A nanobody against YunG, variant by variant

Our target was YunG, an uncharacterized protein from Bacillus subtilis: MEHVKYILKQSWSRHSSSKWTEECPSCGQCGVTALVIQDHFGGTIFKTRVDESWHFYNSINGVVYDFTSEQFQAPIEYQHIPSSREEAFLDTNEEQYQHLREAFSRHMNSISEET

Our starting nanobody, numbered sequentially rather than by an antibody scheme, was: QVQLVETGGGLVQPGGSLRLSCTASGFTFSSYPMNWVRQAPGKGLEWLSGIIGSGSYAYYADSVKGRFTISRDNAKNTLYLQMNSLQPDDTAVYFCAKNAGDGGGPGNLEALDIWGQGTQVTVSS

Predicted starting complex, target first:
């Protein structure tokens, strides 16, 4: 899964979140990332409370992954509350989702094409 | 010019019903989640409900679940809040707000980039 984090960092942009910066590429990306990761790897979407907001992340084959945890300055508490694609979609929009989905697929496929 | 305008507020008795409307202009309404938020006198902002751009899924704060219904008509660029079983503690200014689509999930006030001016709802006998 370290490979997935690398591909995500190449795929995140201001087109998948308006909070993206070079200093924080994962900022604002949790909902859209949870959707795209579920598209490629399956599993379930979890949520946890962070201050007054919900934070989305993934469970893949029973293993919990938070690919956007670097946006937080301190460790957060993971409550593993079941969520859904519909709830995560309240955190993004169709344009941002399609951008990340296409970028992630493109970077994943470019590794395959070299073989 | 991006704009949200709320209407439909007013005075209603306890147990009554009211429907709020929010007309949007200046952006592609159907592409963005929309939200209702309220502010009671002397209190902070309270997120109430959100609905995805298509209108097919909605989410509610526990305080209003079962009493309030959010909906949208994308052909009319209009967001609605049906409020039933109103009580005095529902008295507040009600705002509609556009989600930028950026982080925090349902109920994140910082994800709301454009706000209307609000409409007053007063529940009193």
């Amino acid at each position: 899964m370290e490979h997935v984090k690398y591909i995500l960092k190449q795929s995140w942009s201001r087109h998948s979140s308006s909070k993206w910066t070079e200093e924080c590429p994962s900022c604002g990306q949790c909902g859209v990332t949870a959707l795209v990761i579920q598209d490629h790897f399956g599993g379930t979407i979890f949520k946890t409370r962070v201050d007054e907001s919900w934070h989305f992340y993934n469970s893949i084959n029973g293993v919990v992954y938070d690919f956007t945890s670097e946006q937080f300055q301190a460790p957060i508490e993971y409550q593993h509350i079941p969520s859904s694609r519909e709830e995560a979609f309240l955190d993004t929009n169709e344009e941002q989702y399609q951008h990340l989905r296409e970028a992630f697929s493109r970077h994943m496929n470019s590794i395959s094409e070299e073989t | 010019q991006v704009q949200l305008v709320e209407t439909g507020g007013g005075l209603v008795q306890p147990g009554g019903s009211l429907r709020l409307s929010c007309t949007a202009s200046g952006f592609t309404f159907s592409s963005y989640p929309m939200n209702w938020v309220r502010q009671a006198p002397g209190k902070g902002l309270e997120w109430l409900s959100g609905i995805i751009g298509s209108g097919s899924y909605a989410y509610y704060a526990d305080s209003v679940k079962g009493r309030f219904t959010i909906s949208r008509d994308n052909a009319k660029n209009t967001l609605y809040l049906q409020m039933n079983s109103l009580q005095p503690d529902d008295t507040a200014v009600y705002f509609c707000a556009k989600n930028a689509g950026d982080g925090g999930g349902p109920g994140n006030l910082e994800a709301l980039d454009i706000w209307g001016q609000g409409t007053q709802v007063t529940v009193s006998s």

Every structure and outcome here was predicted by computer and judged at the interface, not measured.

We began with binder asparagine 108 to serine, in CDR3. In the prediction, this variant looked neither better nor worse than the starting design, which remained our reference, meaning the best design so far. Neither could be placed reliably on the target, so there were no contacts to interpret.

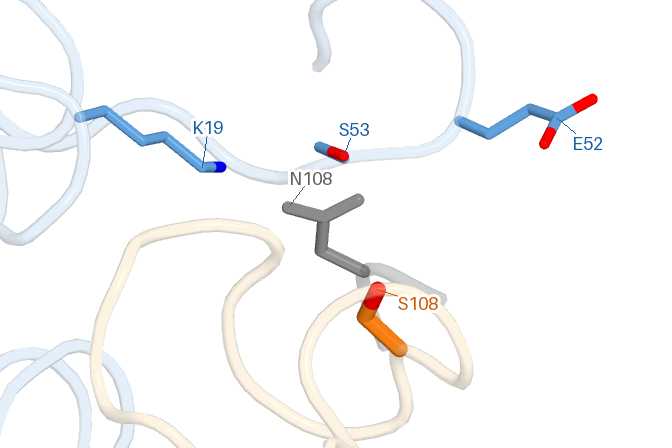
Asparagine 108 to serine, with the old side chain gray, the new one orange, and target Lys19, Glu52 and Ser53 blue. Each close-up shows one of several predicted models, with close polar atoms joined by dashes; the description keeps to bonds found in a majority of the models.

For the binder carrying aspartate 102 to asparagine, also in CDR3, predicted association was favored over the reference. A credible pose emerged, with Asn102 resting against target Lys19 and hydrogen bonding to it through the binder's backbone. Shedding a negative charge may have helped near this acidic surface, at least in this sequence. The variant became the reference.

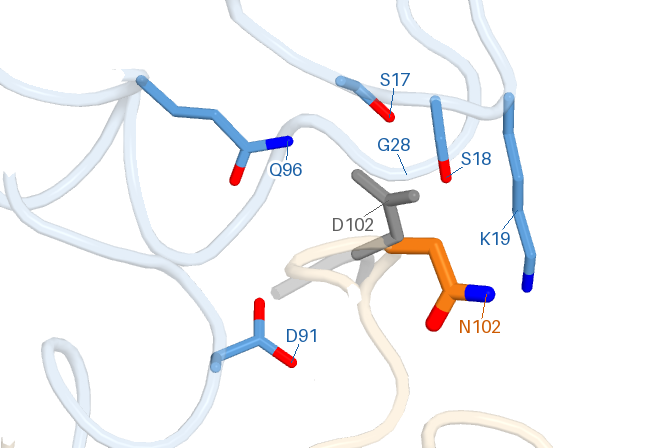
Aspartate 102 to asparagine, with target Ser18, Lys19, Asp91 and Gln96.

Engineered into the reference, alanine 100 to glycine in CDR3 preserved predicted binding. The backbone hydrogen bond to target Gln96 survived, although binder Asn102 lost its bond to target Lys19. The methyl group apparently mattered little, and the reference stood.

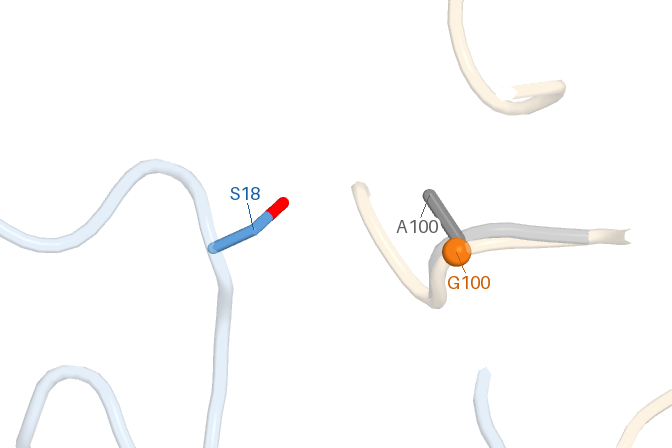
Alanine 100 to glycine, with target Ser18.

Together, proline 33 to methionine, tyrosine 59 to tryptophan and alanine 100 to threonine, one in each CDR, weakened predicted binding. Pro33 had nestled against target Leu90, Thr92 and Asn93, Tyr59 had grazed target Glu87 and Leu90, and Ala100 had bonded to target Gln96. With three larger side chains, the pose became uncertain. We could blame no single replacement, and none was kept.

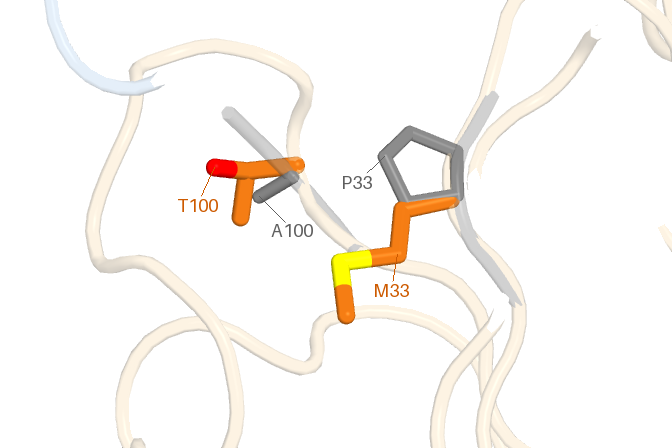
Proline 33 to methionine and alanine 100 to threonine, with the old binder overlaid on the new pose and no target residue close enough to draw.

Next to the reference, the serine 31 to lysine variant was predicted to bind about equally well. This CDR1 position kept its backbone hydrogen bond with target Glu94, while the lysine added packing on target Glu94 and Glu95 and a salt bridge to the latter. However, binder Tyr32 stopped packing on that same glutamate. That trade, or the cost of pulling charges from water, may have cancelled the gain. Ser31 stayed.

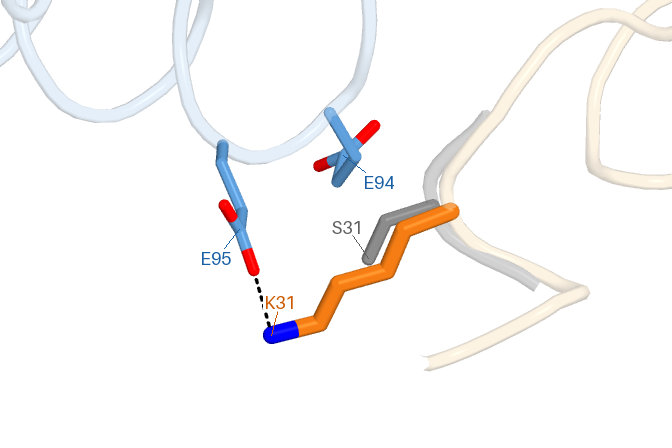
Serine 31 to lysine, with target Glu94 and Glu95.

Then came tyrosine 32 to histidine in CDR1, and the resulting binder was computed to be about as tight as the reference. The smaller ring still lay against target Asn93 but gave up the packing and hydrogen bond with target Glu95. Binder Thr28 picked up a bond to that glutamate, perhaps compensating, though other contacts also fell away. The reference was unchanged.

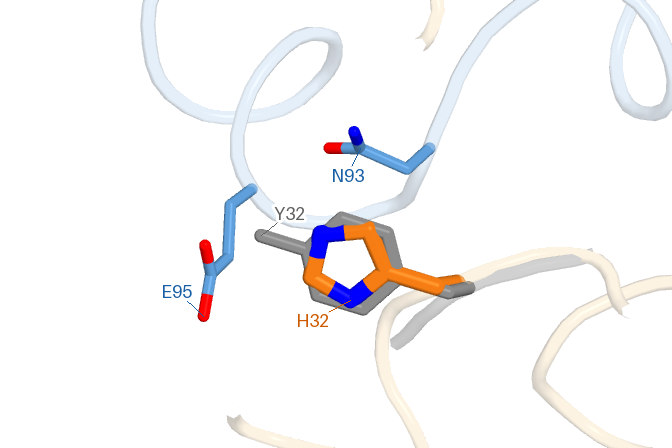
Tyrosine 32 to histidine, with target Asn93 and Glu95.

The isoleucine 52 to aspartate variant looked like a worse binder than the reference in the prediction. Ile52, in CDR2, had covered target Phe89 and Leu90, and with aspartate no dependable pose remained. Putting a charge against those hydrophobic side chains, near acidic target Glu86, was probably costly. The replacement was dropped.

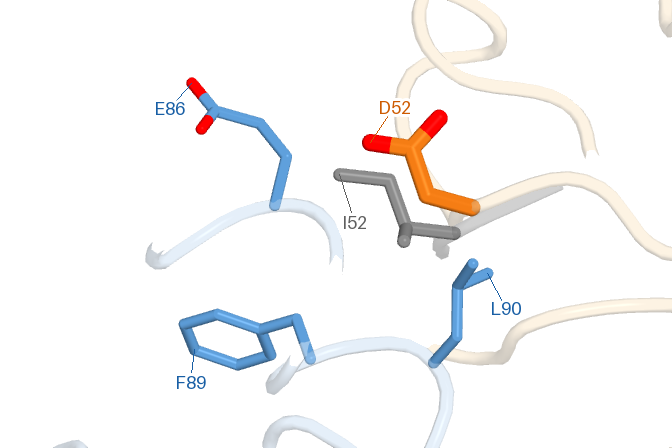
Isoleucine 52 to aspartate, with target Glu86, Phe89 and Leu90.

For the binder carrying serine 31 to tyrosine, isoleucine 52 to asparagine and glycine 104 to glutamine, modelled association was favored over the reference. Tyr31 kept the backbone bond to target Glu94 and added packing there and on neighboring Glu95. Asn52, similar in shape to aspartate but neutral, retained the packing on target Phe89 and Leu90 and hydrogen bonded to the backbone of target Glu86.

In CDR3, Gln104 leaned on target Lys19 and kept a backbone bond to target Asp91, while another moved from target Trp54 to Ser53. Binder Gly103 also gained a backbone bond with target Asp91. We could not divide the credit, and all three replacements entered the new reference.

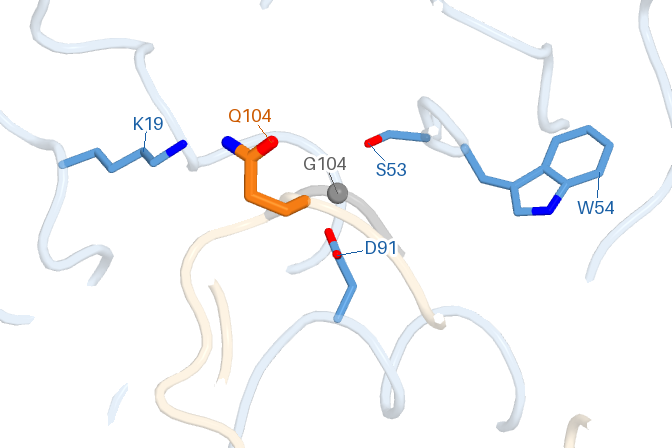
Glycine 104 to glutamine, with target Lys19, Ser53, Trp54 and Asp91.

Introduced into this reference, proline 33 to serine loosened predicted binding. Serine bonded to the backbone of target Phe89 and still touched Leu90, but lost proline's contacts with target Thr92 and Asn93. Binder Asn52 also let go of target Glu86, Phe89 and Leu90. The rigid proline ring may have helped seat both CDR1 and CDR2, and it stayed.

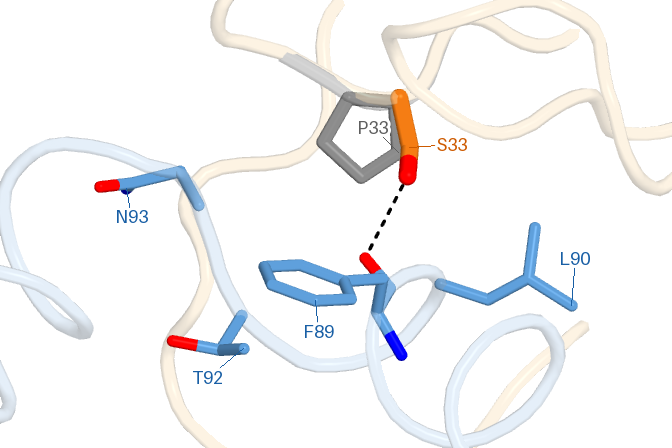
Proline 33 to serine, with target Phe89, Leu90, Thr92 and Asn93.

Glycine 105 to tyrosine, in CDR3, improved predicted binding. Glycine had offered only a backbone hydrogen bond to target Asp91. Tyrosine kept it and packed against target Trp54, Phe56, Glu87, Leu90 and Asp91, adding a hydrogen bond to target Glu87 and a backbone pairing with target Trp54. An aromatic ring with a polar tip plausibly suited this hydrophobic patch edged with acids, outweighing a few contacts lost elsewhere. This became the reference.

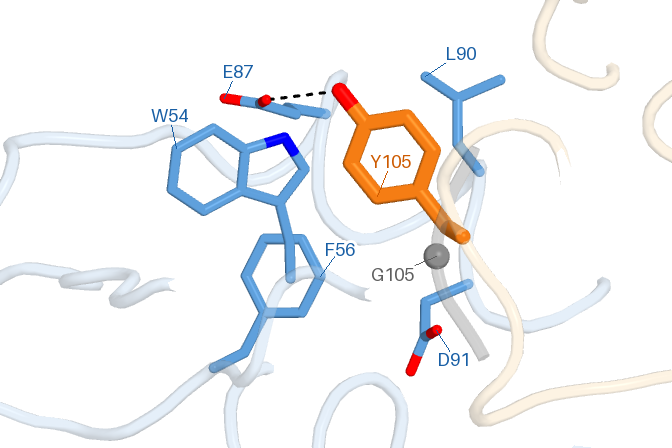
Glycine 105 to tyrosine, with target Trp54, Phe56, Glu87, Leu90 and Asp91.

Beside that reference, the proline 33 to threonine variant was predicted to bind far worse. Proline had rested on target Leu90 and Asn93, whereas the threonine variant could not be positioned with confidence. This again suggested a need for proline's shape or rigidity, and Pro33 remained.

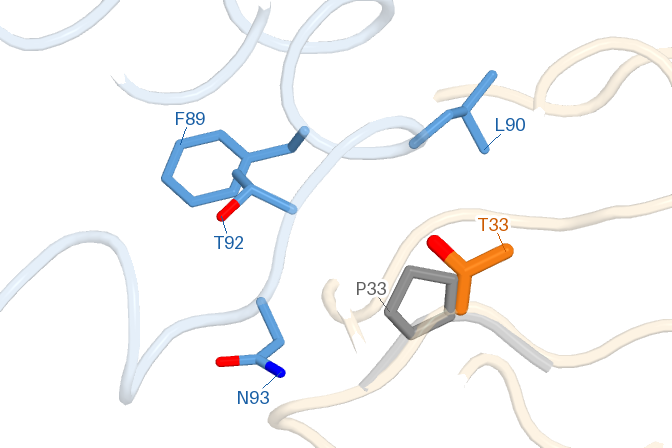
Proline 33 to threonine, with target Phe89, Leu90, Thr92 and Asn93.

We turned to asparagine 99 to leucine in CDR3, which gave a binder expected to be about as tight as the reference. Asparagine had only brushed target Leu90, while leucine packed against target Asp91. Meanwhile, binder Tyr105 lost its own packing on that aspartate and its backbone bond with target Trp54. Gains and losses seemed to balance, and leucine was not carried forward.

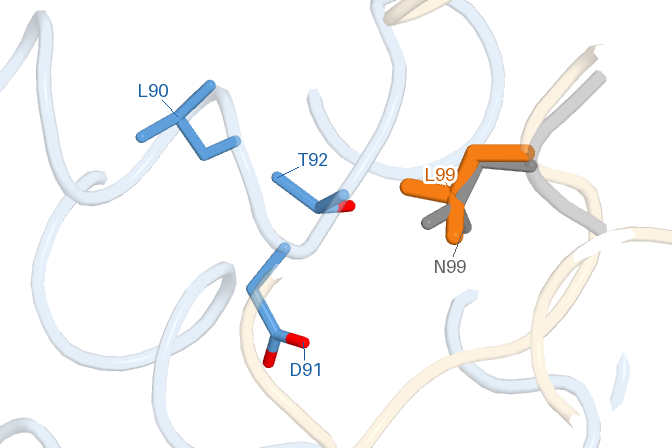
Asparagine 99 to leucine, with target Leu90, Asp91 and Thr92.

The glycine 103 to tyrosine variant looked, as modelled, like a far worse binder than the reference. Gly103 had held target Asp91 through backbone hydrogen bonds, and tyrosine left no trustworthy pose. This stretch of CDR3 probably lacked room for a ring, or needed a conformation that glycine adopts easily. Glycine stayed.

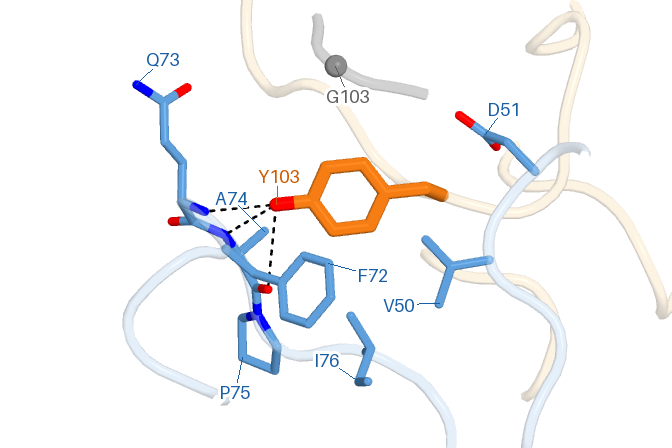
Glycine 103 to tyrosine, with the old binder overlaid on the new pose and target residues including Val50, Asp51, Phe72 and Ile76.

With tyrosine 57 to arginine, in CDR2, predicted association was strongly disfavored relative to the reference. Tyr57 had lain across target Glu86, Glu87 and Leu90, hydrogen bonding to Glu87. Arginine offered those glutamates a complementary charge, yet yielded no reliable placement. The flat ring's fit seemingly mattered more than charge, and tyrosine was retained.

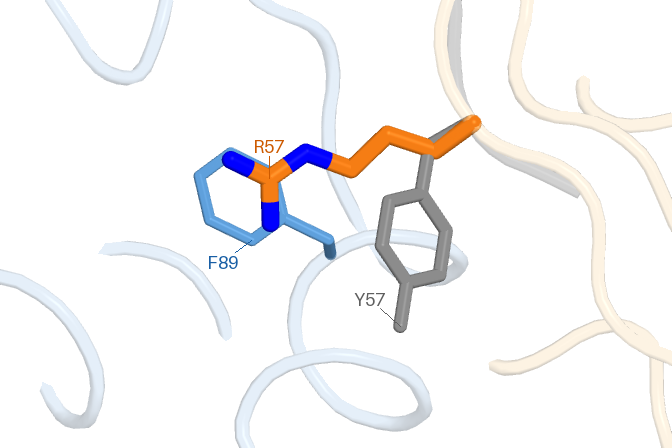
Tyrosine 57 to arginine, with the old binder overlaid on the new pose and target Phe89.

Asparagine 102 to aspartate, restoring the original residue, had essentially no effect on predicted binding. Both residues hydrogen bonded to target Ser18 and Gln96. Aspartate lost the backbone pairing with target Asp91 but engaged target Ser18 more fully and bonded to target Lys19. Asparagine's earlier advantage thus appeared to depend on context, perhaps fading once other contacts anchored CDR3. The reference stood.

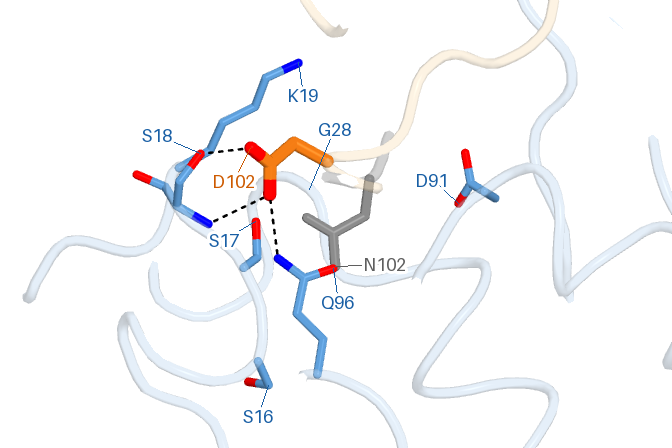
Asparagine 102 to aspartate, with target Ser18, Lys19, Asp91 and Gln96.

The best design overall therefore carried Tyr31, Asn52, Asn102, Gln104 and Tyr105: QVQLVETGGGLVQPGGSLRLSCTASGFTFSYYPMNWVRQAPGKGLEWLSGINGSGSYAYYADSVKGRFTISRDNAKNTLYLQMNSLQPDDTAVYFCAKNAGNGQYPGNLEALDIWGQGTQVTVSS

It was predicted to bind far better than the starting nanobody, although confidence in its modelled interface was only moderate.

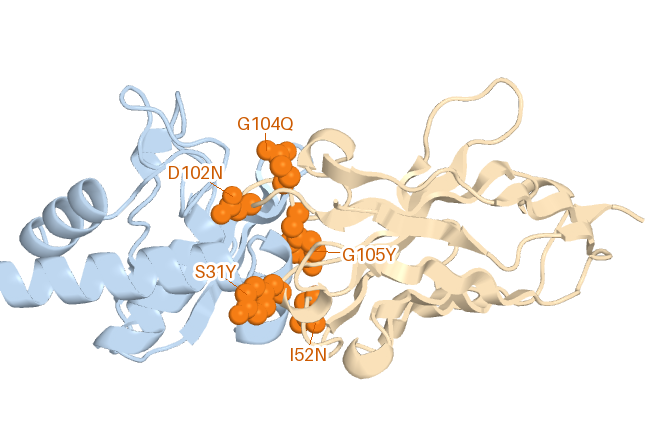
The whole final complex, with the target pale blue, the binder pale orange and side chains that differ from the start as orange spheres.

So what did YunG want from a binder? The predictions favored close packing around target Leu90, supplied by proline at binder position 33 and tyrosines at 57 and 105, with both tyrosines also hydrogen bonding to target Glu87. They favored a CDR3 backbone, from 102 to 105, that gripped target Asp91, with glycine at 103. Binder position 52 suited a neutral side chain against target Phe89 and Leu90. Binder Tyr31, Asn52 and Gln104 were supported only as a group, while positions 32, 99, 100 and eventually 102 tolerated the alternatives tried.

The predictions argued against replacing binder Pro33, or placing aspartate at 52, a bulky ring at 103 or arginine at 57. Although this site was acidic, neither added positive charge improved predicted binding, which seemed to depend more on shape and backbone hydrogen bonds.